The target is the chemotaxis protein CheW from Bacillales: MGSKDEQYVVFAINQNLYAISIHDVSEIIRMQTVKWVPNSREEFLGVIHLREHIIPIISLHRIFSEDEKTIDSKTRMIVLQTNGQEFGFVVDEVDHVMFLSEKHISPAPHLSQSEWITGVYHHNEKTIALLNLQTLLQQVDVQKALA

The starting binder is a nanobody, numbered sequentially along its chain: QVQLVESGGGLVQPGGSLRLSCAASGFEFIITAMNWVRQPPGKGLEWVSGISGIRGRTTYADSVEGRFTIIRDNDKKMVYLQMTSLKTEDTAVYYCAKDKYYSSSGSRSLSDLESEGQGTQVTVSS

Structure prediction before any mutation:
Amino acid sequence: MGSKDEQYVVFAINQNLYAISIHDVSEIIRMQTVKWVPNSREEFLGVIHLREHIIPIISLHRIFSEDEKTIDSKTRMIVLQTNGQEFGFVVDEVDHVMFLSEKHISPAPHLSQSEWITGVYHHNEKTIALLNLQTLLQQVDVQKALA
Amino acid sequence: QVQLVESGGGLVQPGGSLRLSCAASGFEFIITAMNWVRQPPGKGLEWVSGISGIRGRTTYADSVEGRFTIIRDNDKKMVYLQMTSLKTEDTAVYYCAKDKYYSSSGSRSLSDLESEGQGTQVTVSS
């Protein structure tokens, strides 16, 4: 039945599709000027001020060692909230929202990048990598970006 | 194709209540901020209320706060405006508007919004 299915926001980094559960997404916003933070790690782009919160913004391009794309009208910031922490990604484009059935999700392959991916969805000629937000948070010191 | 179809307008006395509906299709509704805007007779458009995608955070123009409630139903792809304590100043054509592109955060700026429907007339008169 559909009760096991969960809705995912599907987004693009270059030519690859990635997904995160909509339950972890707080907002999808237009690009804002990111305030650079000195002495931060390379993957941190800086912070933004969203309402009354300061939100660290990280680059998935840098985390995945991929070339950065020029910002355009499709570029988005996805603000996430997990375990009481907020942070955001810059993505090239939000592609769509869809239910991903567990029966079409395979375990992440045994590659050096598999620590960032919990599984891979295959159905209807679409391949979508499901991000492991916990692993991303553990390797990125979000606390220092808030200083 | 994006479609926004408003309904539920009508004639009502001051102090009365009315519920507007907006049926949406042709875009990723759940992640898109939705809004109500209105055009009073002989005036330009003004923003009334917004509701964010995903989390459903609501915002209201000062003139309607406490009297109007915006609601979204993601399963049915519907937006509602529950209006109470209506005043003659609320007389307008009401339009449903979506935030442009895929942005879940709301905007009070009319330039960030788009409307595709004919609107629904609300007339508050004795």
């Amino acid at each position: 039945m559909g009760s096991k299915d969960e809705q995912y926001v599907v987004f693009a980094i270059n030519q690859n599709l990635y997904a995160i559960s909509i339950h972890d997404v707080s907002e999808i916003i237009r690009m804002q000027t990111v305030k650079w933070v000195p002495n931060s790690r390379e993957e941190f782009l800086g912070v933004i001020h969203l309402r009354e919160h300061i939100i660290p913004i990280i680059s998935l391009h840098r985390i995945f060692s991929e070339d950065e794309k020029t910002i355009d009208s499709k570029t988005r910031m996805i603000v996430l909230q997990t375990n009481g922490q907020e942070f955001g990604f810059v993505v090239d484009e939000v592609d769509h929202v869809m239910f991903l059935s567990e029966k079409h999700i395979s375990p992440a392959p045994h590659l050096s990048q598999s620590e960032w991916i919990t599984g891979v969805y295959h159905h209807n000629e679409k391949t979508i990598a499901l991000l492991n937000l916990q692993t991303l948070l553990q390797q990125v010191d979000v606390q220092k970006a808030l200083a | 194709q994006v479609q926004l179809v408003e309904s539920g307008g009508g004639l009502v006395q001051p102090g009365g209540s009315l519920r507007l509906s907006c049926a949406a299709s042709g875009f990723e509704f759940i992640i898109t901020a939705m809004n109500w805007v209105r055009q009073p007779p002989g005036k330009g458009l003004e923003w009334v209320s917004g509701i964010s995608g995903i989390r459903g955070r609501t915002t209201y123009a000062d003139s309607v706060e406490g009297r109007f409630t915006i609601i979204r139903d993601n399963d049915k792809k519907m937006v509602y405006l529950q209006m109470t304590s209506l005043k003659t100043e609320d007389t307008a054509v009401y339009y449903c508007a979506k935030d442009k592109y895929y942005s879940s955060s709301g905007s009070r700026s009319l330039s960030d919004l788009e409307s595709e429907g004919q609107g629904t007339q609300v007339t508050v008169s004795s």

All structures and binding effects here are computed predictions, not measurements.

Is it true that Y102F/S104R would leave predicted binding unaffected? In the starting binder, our first parent, Tyr102 has no steady contact, while Ser104 hydrogen-bonds to the backbone of target Ile28, partly through its own backbone. No, predicted binding drops sharply. The mutant cannot be placed reliably on the target. Arginine may be too bulky for such a close backbone approach, although the two replacements cannot be judged separately.

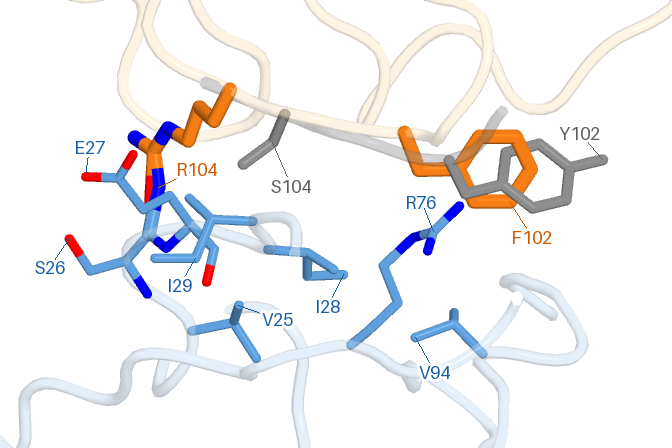
Y102F/S104R near target Glu27, Ile28 and Arg76, with old side chains in gray, new ones in orange and target residues in blue. The close-ups each come from a single predicted structure, whose polar contacts are dashed; only those that persist from model to model count as bonds in the text.

If the binder carried K100Y, replacing a lysine with no steady target contact, would its predicted binding get stronger? No, it would weaken greatly. The new tyrosine rests against target Arg30 and binder Ser52 meets target Glu27, but the pose shifts and binder Ser104 loses its hydrogen bonds to target Ile28. The added packing seems a poor trade for that backbone pairing.

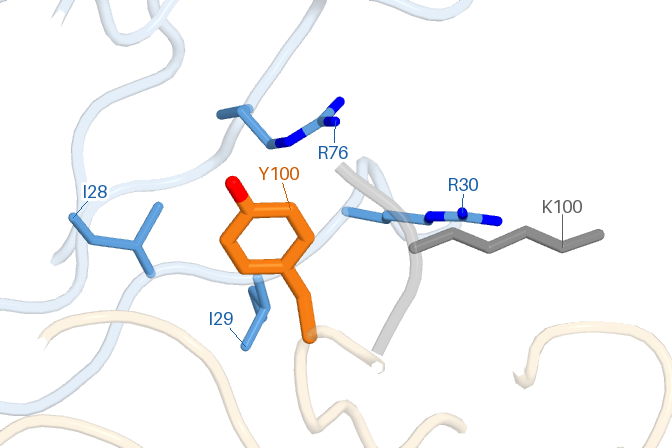
K100Y near target Ile28, Ile29 and Arg30, with the parent laid onto the new pose.

How would you classify the effect of D99Y/D112W on predicted affinity: enhancing, neutral or detrimental? Binder Asp99 has no steady partner, and Asp112 only grazes target Arg30. Strongly detrimental. No dependable pose emerges. Exchanging two negative charges for bulky rings plausibly suits the neighborhood of a positive arginine poorly.

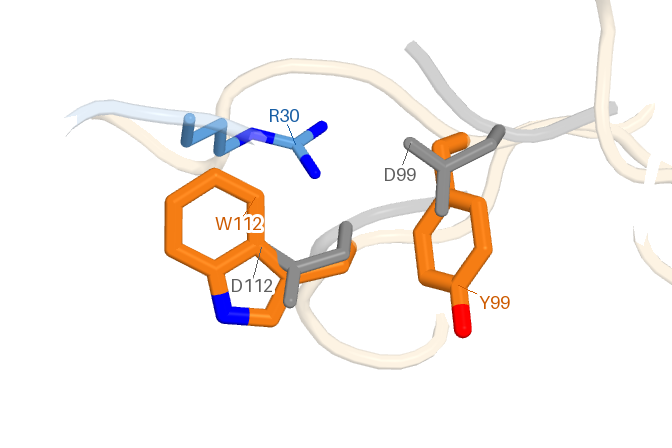
D99Y/D112W near target Arg30, with the mutant laid onto the parent's pose.

Could you say whether the binder is expected to attach better after I31M, which replaces a side chain lying against target Ile28 and Val97? No, it is expected to attach far less well. Its position on the target becomes uncertain. Methionine is also hydrophobic, but its long, flexible chain may fit this patch less snugly than branched isoleucine.

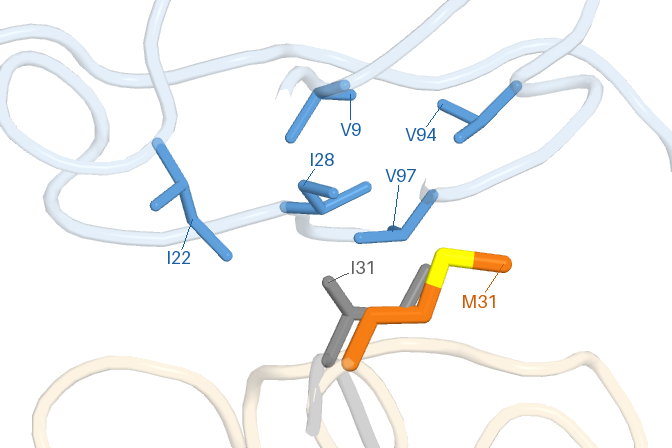
I31M among target Val9, Ile22, Ile28, Val94 and Val97.

Would Y102F/S104E/S105T leave predicted binding unchanged? Binder Tyr102 has no steady partner, Ser104 pairs with the backbone of target Ile28, and Ser105 brushes target Glu27, Ile28 and Ile29. No, predicted binding drops. Phe102 only skims the target, Thr105 makes no lasting contact, and Glu104 loses the backbone pairing while sitting near target Glu27. Repulsion between these glutamates is a likely contributor.

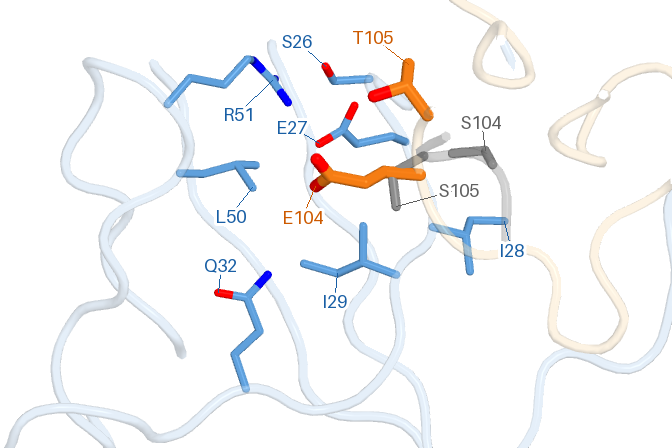
S104E/S105T near target Glu27, Ile28, Ile29, Leu50 and Arg51.

If the binder carried S105F, at that serine brushing target Glu27, Ile28 and Ile29, would modelled binding get stronger? Yes, it would, and this mutant becomes the parent. Phe105 nestles against target Glu27, Ile29, Leu50 and Arg51, and its backbone hydrogen-bonds to Glu27. Binder Ser104 also gains a hydrogen bond to target Glu27 and packing against Ile28. The ring probably covers a largely nonpolar surface that serine is too small to fill.

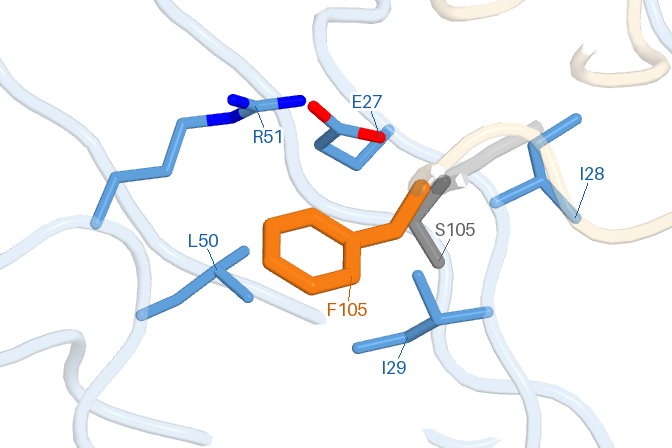
S105F beside target Glu27, Ile29, Leu50 and Arg51.

Is I30F/R55L/S103E enhancing, neutral or detrimental for predicted affinity? Binder Ile30 touches target Ile22 and Val97, and Ser103 skims target Ile28 through Arg30. Binder Arg55 leans on target Ser26 and hydrogen-bonds to Gln81 and the backbones of His23 and Val25. Strongly detrimental. The mutant finds no convincing pose. Crowding at binder position 30 or loss of the arginine's hydrogen bonds could each contribute.

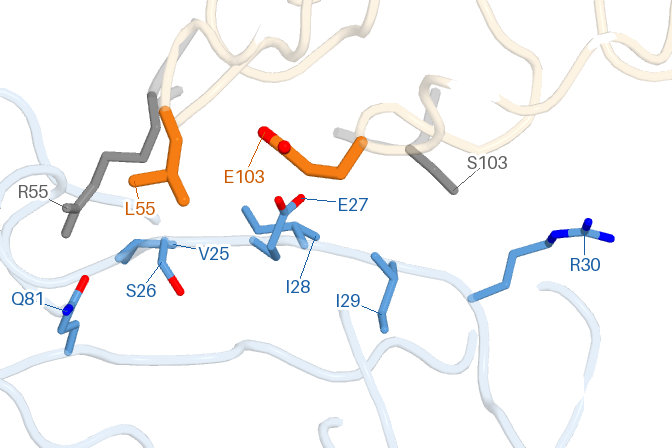
R55L/S103E near target Val25 through Arg30 and Gln81, with the mutant laid onto the parent's pose.

Is the binder predicted to attach better after I30A/I54Y/S104G? Its Ile30 contacts target Ile22 and Val97, its Ile54 contacts target Val25, Glu27 and Ile28, and its Ser104 hydrogen-bonds to those last two. No, predicted attachment is much poorer. With no reliable pose, the cause stays open: one hydrophobic side chain shrinks, another grows, and a hydroxyl disappears.

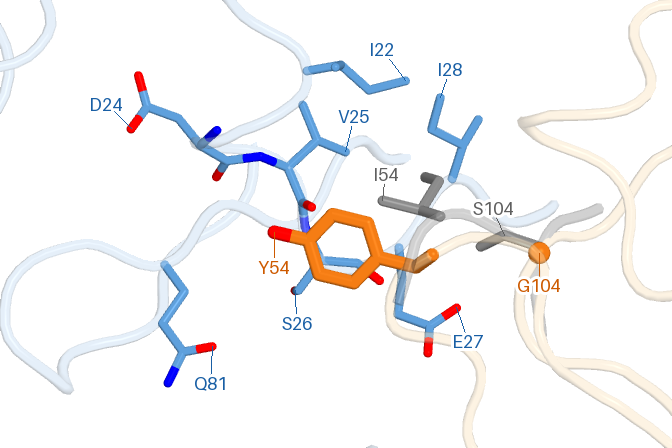
I54Y/S104G near target Ile22, Val25, Glu27 and Ile28, with the mutant laid onto the parent's pose.

Is it true that R57Y/F105Y would leave computed binding unaffected? Binder Arg57 lies against the similarly charged target Arg51, while Phe105 covers target Glu27, Ile29, Leu50 and Arg51. No, computed binding rises, and both replacements pass into the parent. Tyr57 still touches target Arg51, Tyr105 keeps the phenylalanine's contacts, and binder Asp112 gains a salt bridge to target Arg30. Relief of charge repulsion is a reasonable explanation, though neither replacement is tested alone.

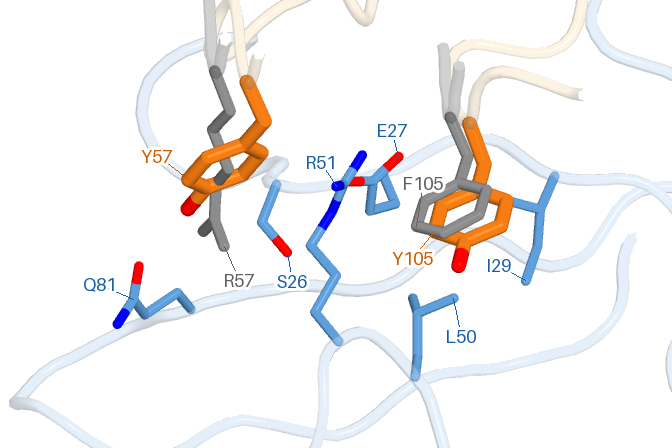
R57Y/F105Y near target Glu27, Ile29, Leu50 and Arg51.

If the binder carried I31L, at the isoleucine resting on target Ile28 and Val97, would predicted binding get stronger? No, it would weaken instead. Leucine touches the same two residues, so the contacts do not explain the loss. Together with the methionine result, this suggests a preference for isoleucine's shape, which branches close to the backbone.

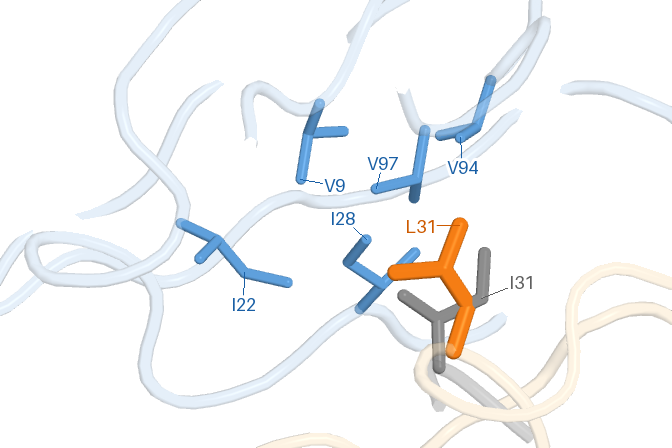
I31L among target Val9, Ile22, Ile28, Val94 and Val97.

How would you classify S103L/S104Q for predicted affinity? Both binder serines hydrogen-bond to the backbone of target Ile28, and Ser104 also bonds to target Glu27. Strongly detrimental. Those bonds vanish, leaving Leu103 against target Ile28 and Ile29, and Gln104 against target Arg30. Binder Tyr105 also loses target Ile29 and Leu50. Gains elsewhere, including a salt bridge from binder Asp99 to target Arg30, apparently cannot make up for the loop's lost pairing.

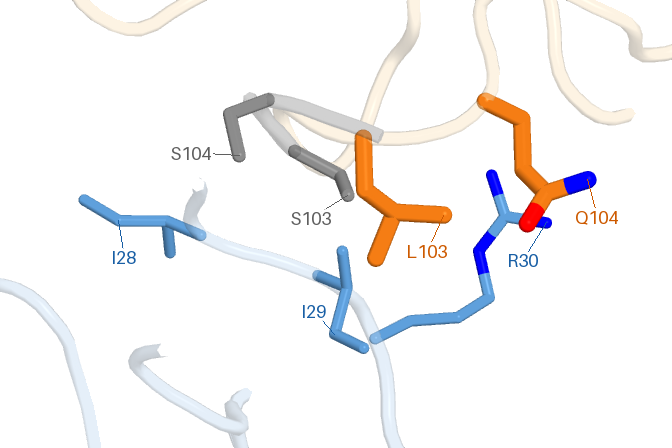
S103L/S104Q near target Ile28, Ile29 and Arg30, with the parent laid onto the new pose.

Could you say whether S104T/G106P/S107Y is expected to improve attachment? Binder Ser104 hydrogen-bonds to target Glu27 and Ile28, whereas Gly106 and Ser107 have no steady contacts. Yes, predicted attachment improves, making this mutant the parent. Thr104 preserves the serine's bonds, Pro106 grazes target Arg51, and Tyr107 lies on target Arg30 and hydrogen-bonds to its backbone.

Elsewhere, binder Glu28 gains a hydrogen bond to the backbone of target Val97, and Asp99 a salt bridge to target Arg30, while binder Ile54 trades several contacts for target Ile22. The tyrosine may extend the interface and proline may stiffen the loop, but the credit belongs to the set.

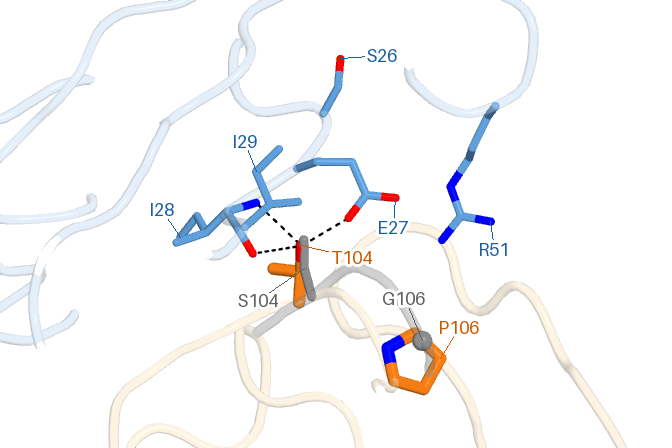
S104T/G106P near target Glu27, Ile28, Ile29 and Arg51.

Would E28D/I31M/Y105M leave predicted binding as it is? Binder Glu28 contacts target His96 and Val97, Ile31 contacts target Ile28 and Val97, and Tyr105 covers target Ile29, Leu50 and Arg51. No, predicted binding falls steeply. Asp28 keeps the hydrogen bond to target Val97 but loses the packing there, Met31 leaves target Ile28 for Val94 and His96, and Met105 misses target Arg51. I31M is a suspect because it already fares badly alone in an earlier parent.

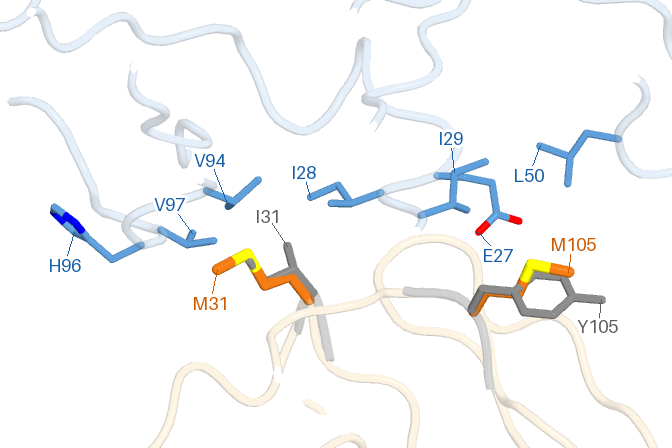
I31M/Y105M near target Ile28, Ile29, Leu50, Val94, His96 and Val97.

If the binder carried T104N, replacing the threonine that hydrogen-bonds to target Glu27 and Ile28, would modelled binding get stronger? No, it would weaken greatly. Asn104 holds no steady contact, and binder Glu28 loses its bond to target Val97. Polarity alone seems insufficient here: the site probably needs a hydroxyl close to the backbone, as serine and threonine provide.

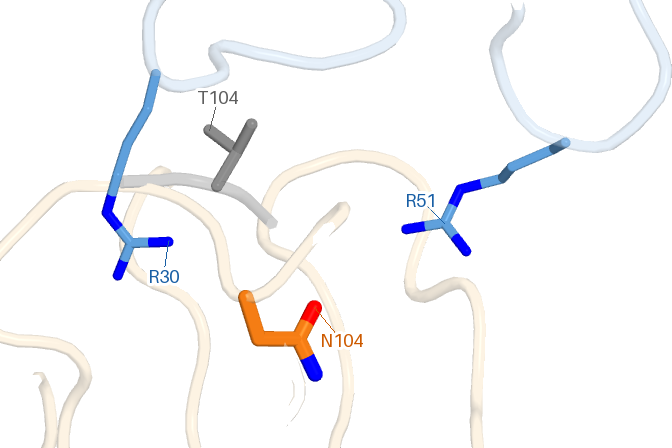
T104N near target Arg30 and Arg51, with the parent laid onto the new pose.

Is Y102K enhancing, neutral or detrimental for predicted affinity? Binder Tyr102 now rests on target Val94 and hydrogen-bonds through its backbone to target Arg76. About neutral, so the parent stays. Lys102 keeps that backbone bond and adds hydrogen bonds to the backbones of target Val94 and Asp95. However, binder Asp99 loses its salt bridge to target Arg30, and Ser103 its bond to target Ile28. Gains and losses may roughly cancel.

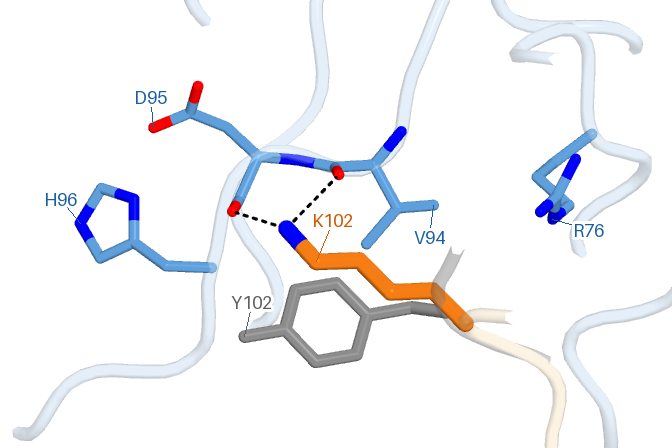
Y102K near target Arg76, Val94, Asp95 and His96.

Is the binder expected to attach better after Y105S, which removes the ring covering target Ile29, Leu50 and Arg51? No, it is expected to attach less well. Ser105 hydrogen-bonds to target Glu27, but binder Thr104 loses its own bond to that residue, and the ring's packing is gone. This supports the idea that the patch rewards a broad aromatic side chain.

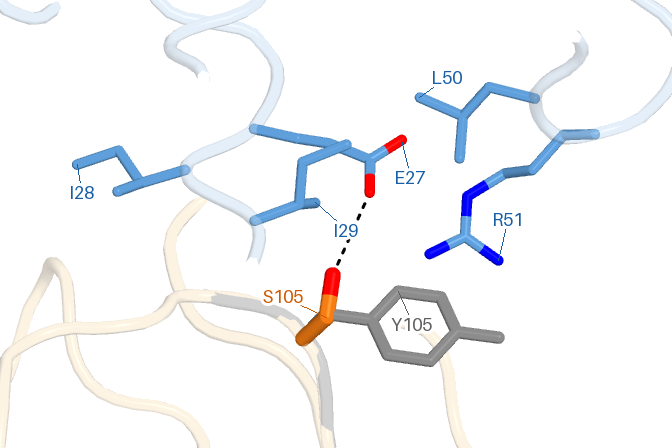
Y105S beside target Glu27, Ile29, Leu50 and Arg51.

Is it true that E28I would leave predicted binding unaffected? Binder Glu28 lies against target His96 and Val97 and hydrogen-bonds to the latter's backbone. No, predicted binding drops sharply. The isoleucine touches both residues, but its side chain cannot form the hydrogen bond, which probably helps anchor this edge of the interface.

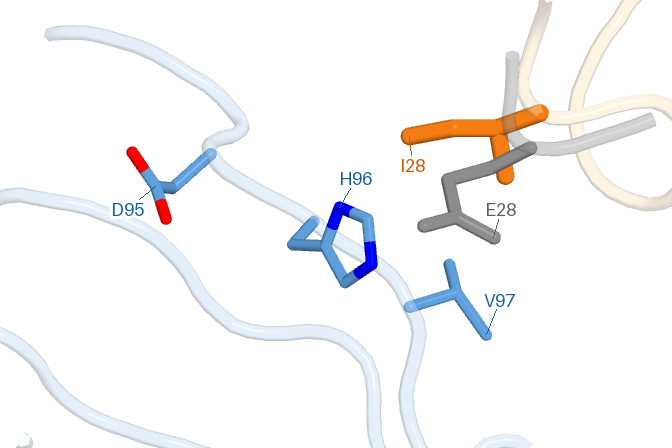
E28I beside target Asp95, His96 and Val97.

The best design carries R57Y/S104T/S105Y/G106P/S107Y, has a confidently modelled interface, and is predicted to bind far better than the start: QVQLVESGGGLVQPGGSLRLSCAASGFEFIITAMNWVRQPPGKGLEWVSGISGIRGYTTYADSVEGRFTIIRDNDKKMVYLQMTSLKTEDTAVYYCAKDKYYSTYPYRSLSDLESEGQGTQVTVSS

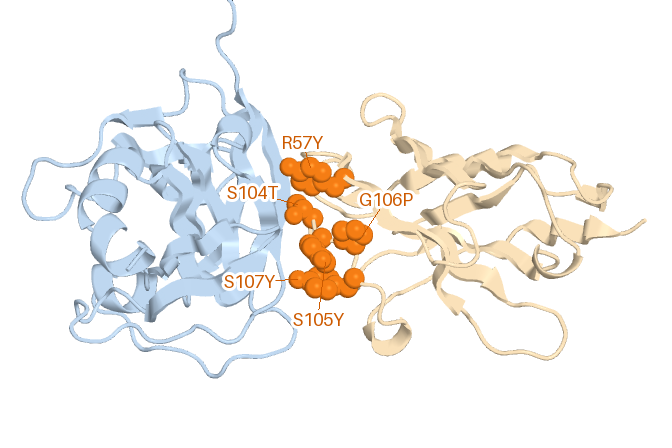
The whole final complex, with the target pale blue, the binder pale orange and side chains that differ from the start as orange spheres.

Against CheW, the predictions favor a binder that pairs with the backbone of target Ile28 through a small hydroxyl-bearing residue, serine or threonine, at position 104. Next to it, they favor an aromatic ring at 105 over target Ile29, Leu50 and Arg51. They also prefer isoleucine at binder position 31, against target Ile28 and Val97, and glutamate at binder position 28, reaching the backbone of target Val97.

Other preferences rest on combined replacements and are less certain. These include binder Ile30 and Ile54 around target Ile22, binder Ser103 along the paired strand, an uncharged Tyr57 beside target Arg51, and binder Pro106 with Tyr107, whose ring joins Asp99 and Asp112 around target Arg30. Binder position 102 accepts tyrosine or lysine.

The predictions argue against placing like charges near target Glu27 or Arg51, reshaping binder Ile31 even conservatively, and adding packing at the expense of hydrogen bonds to the target's backbone.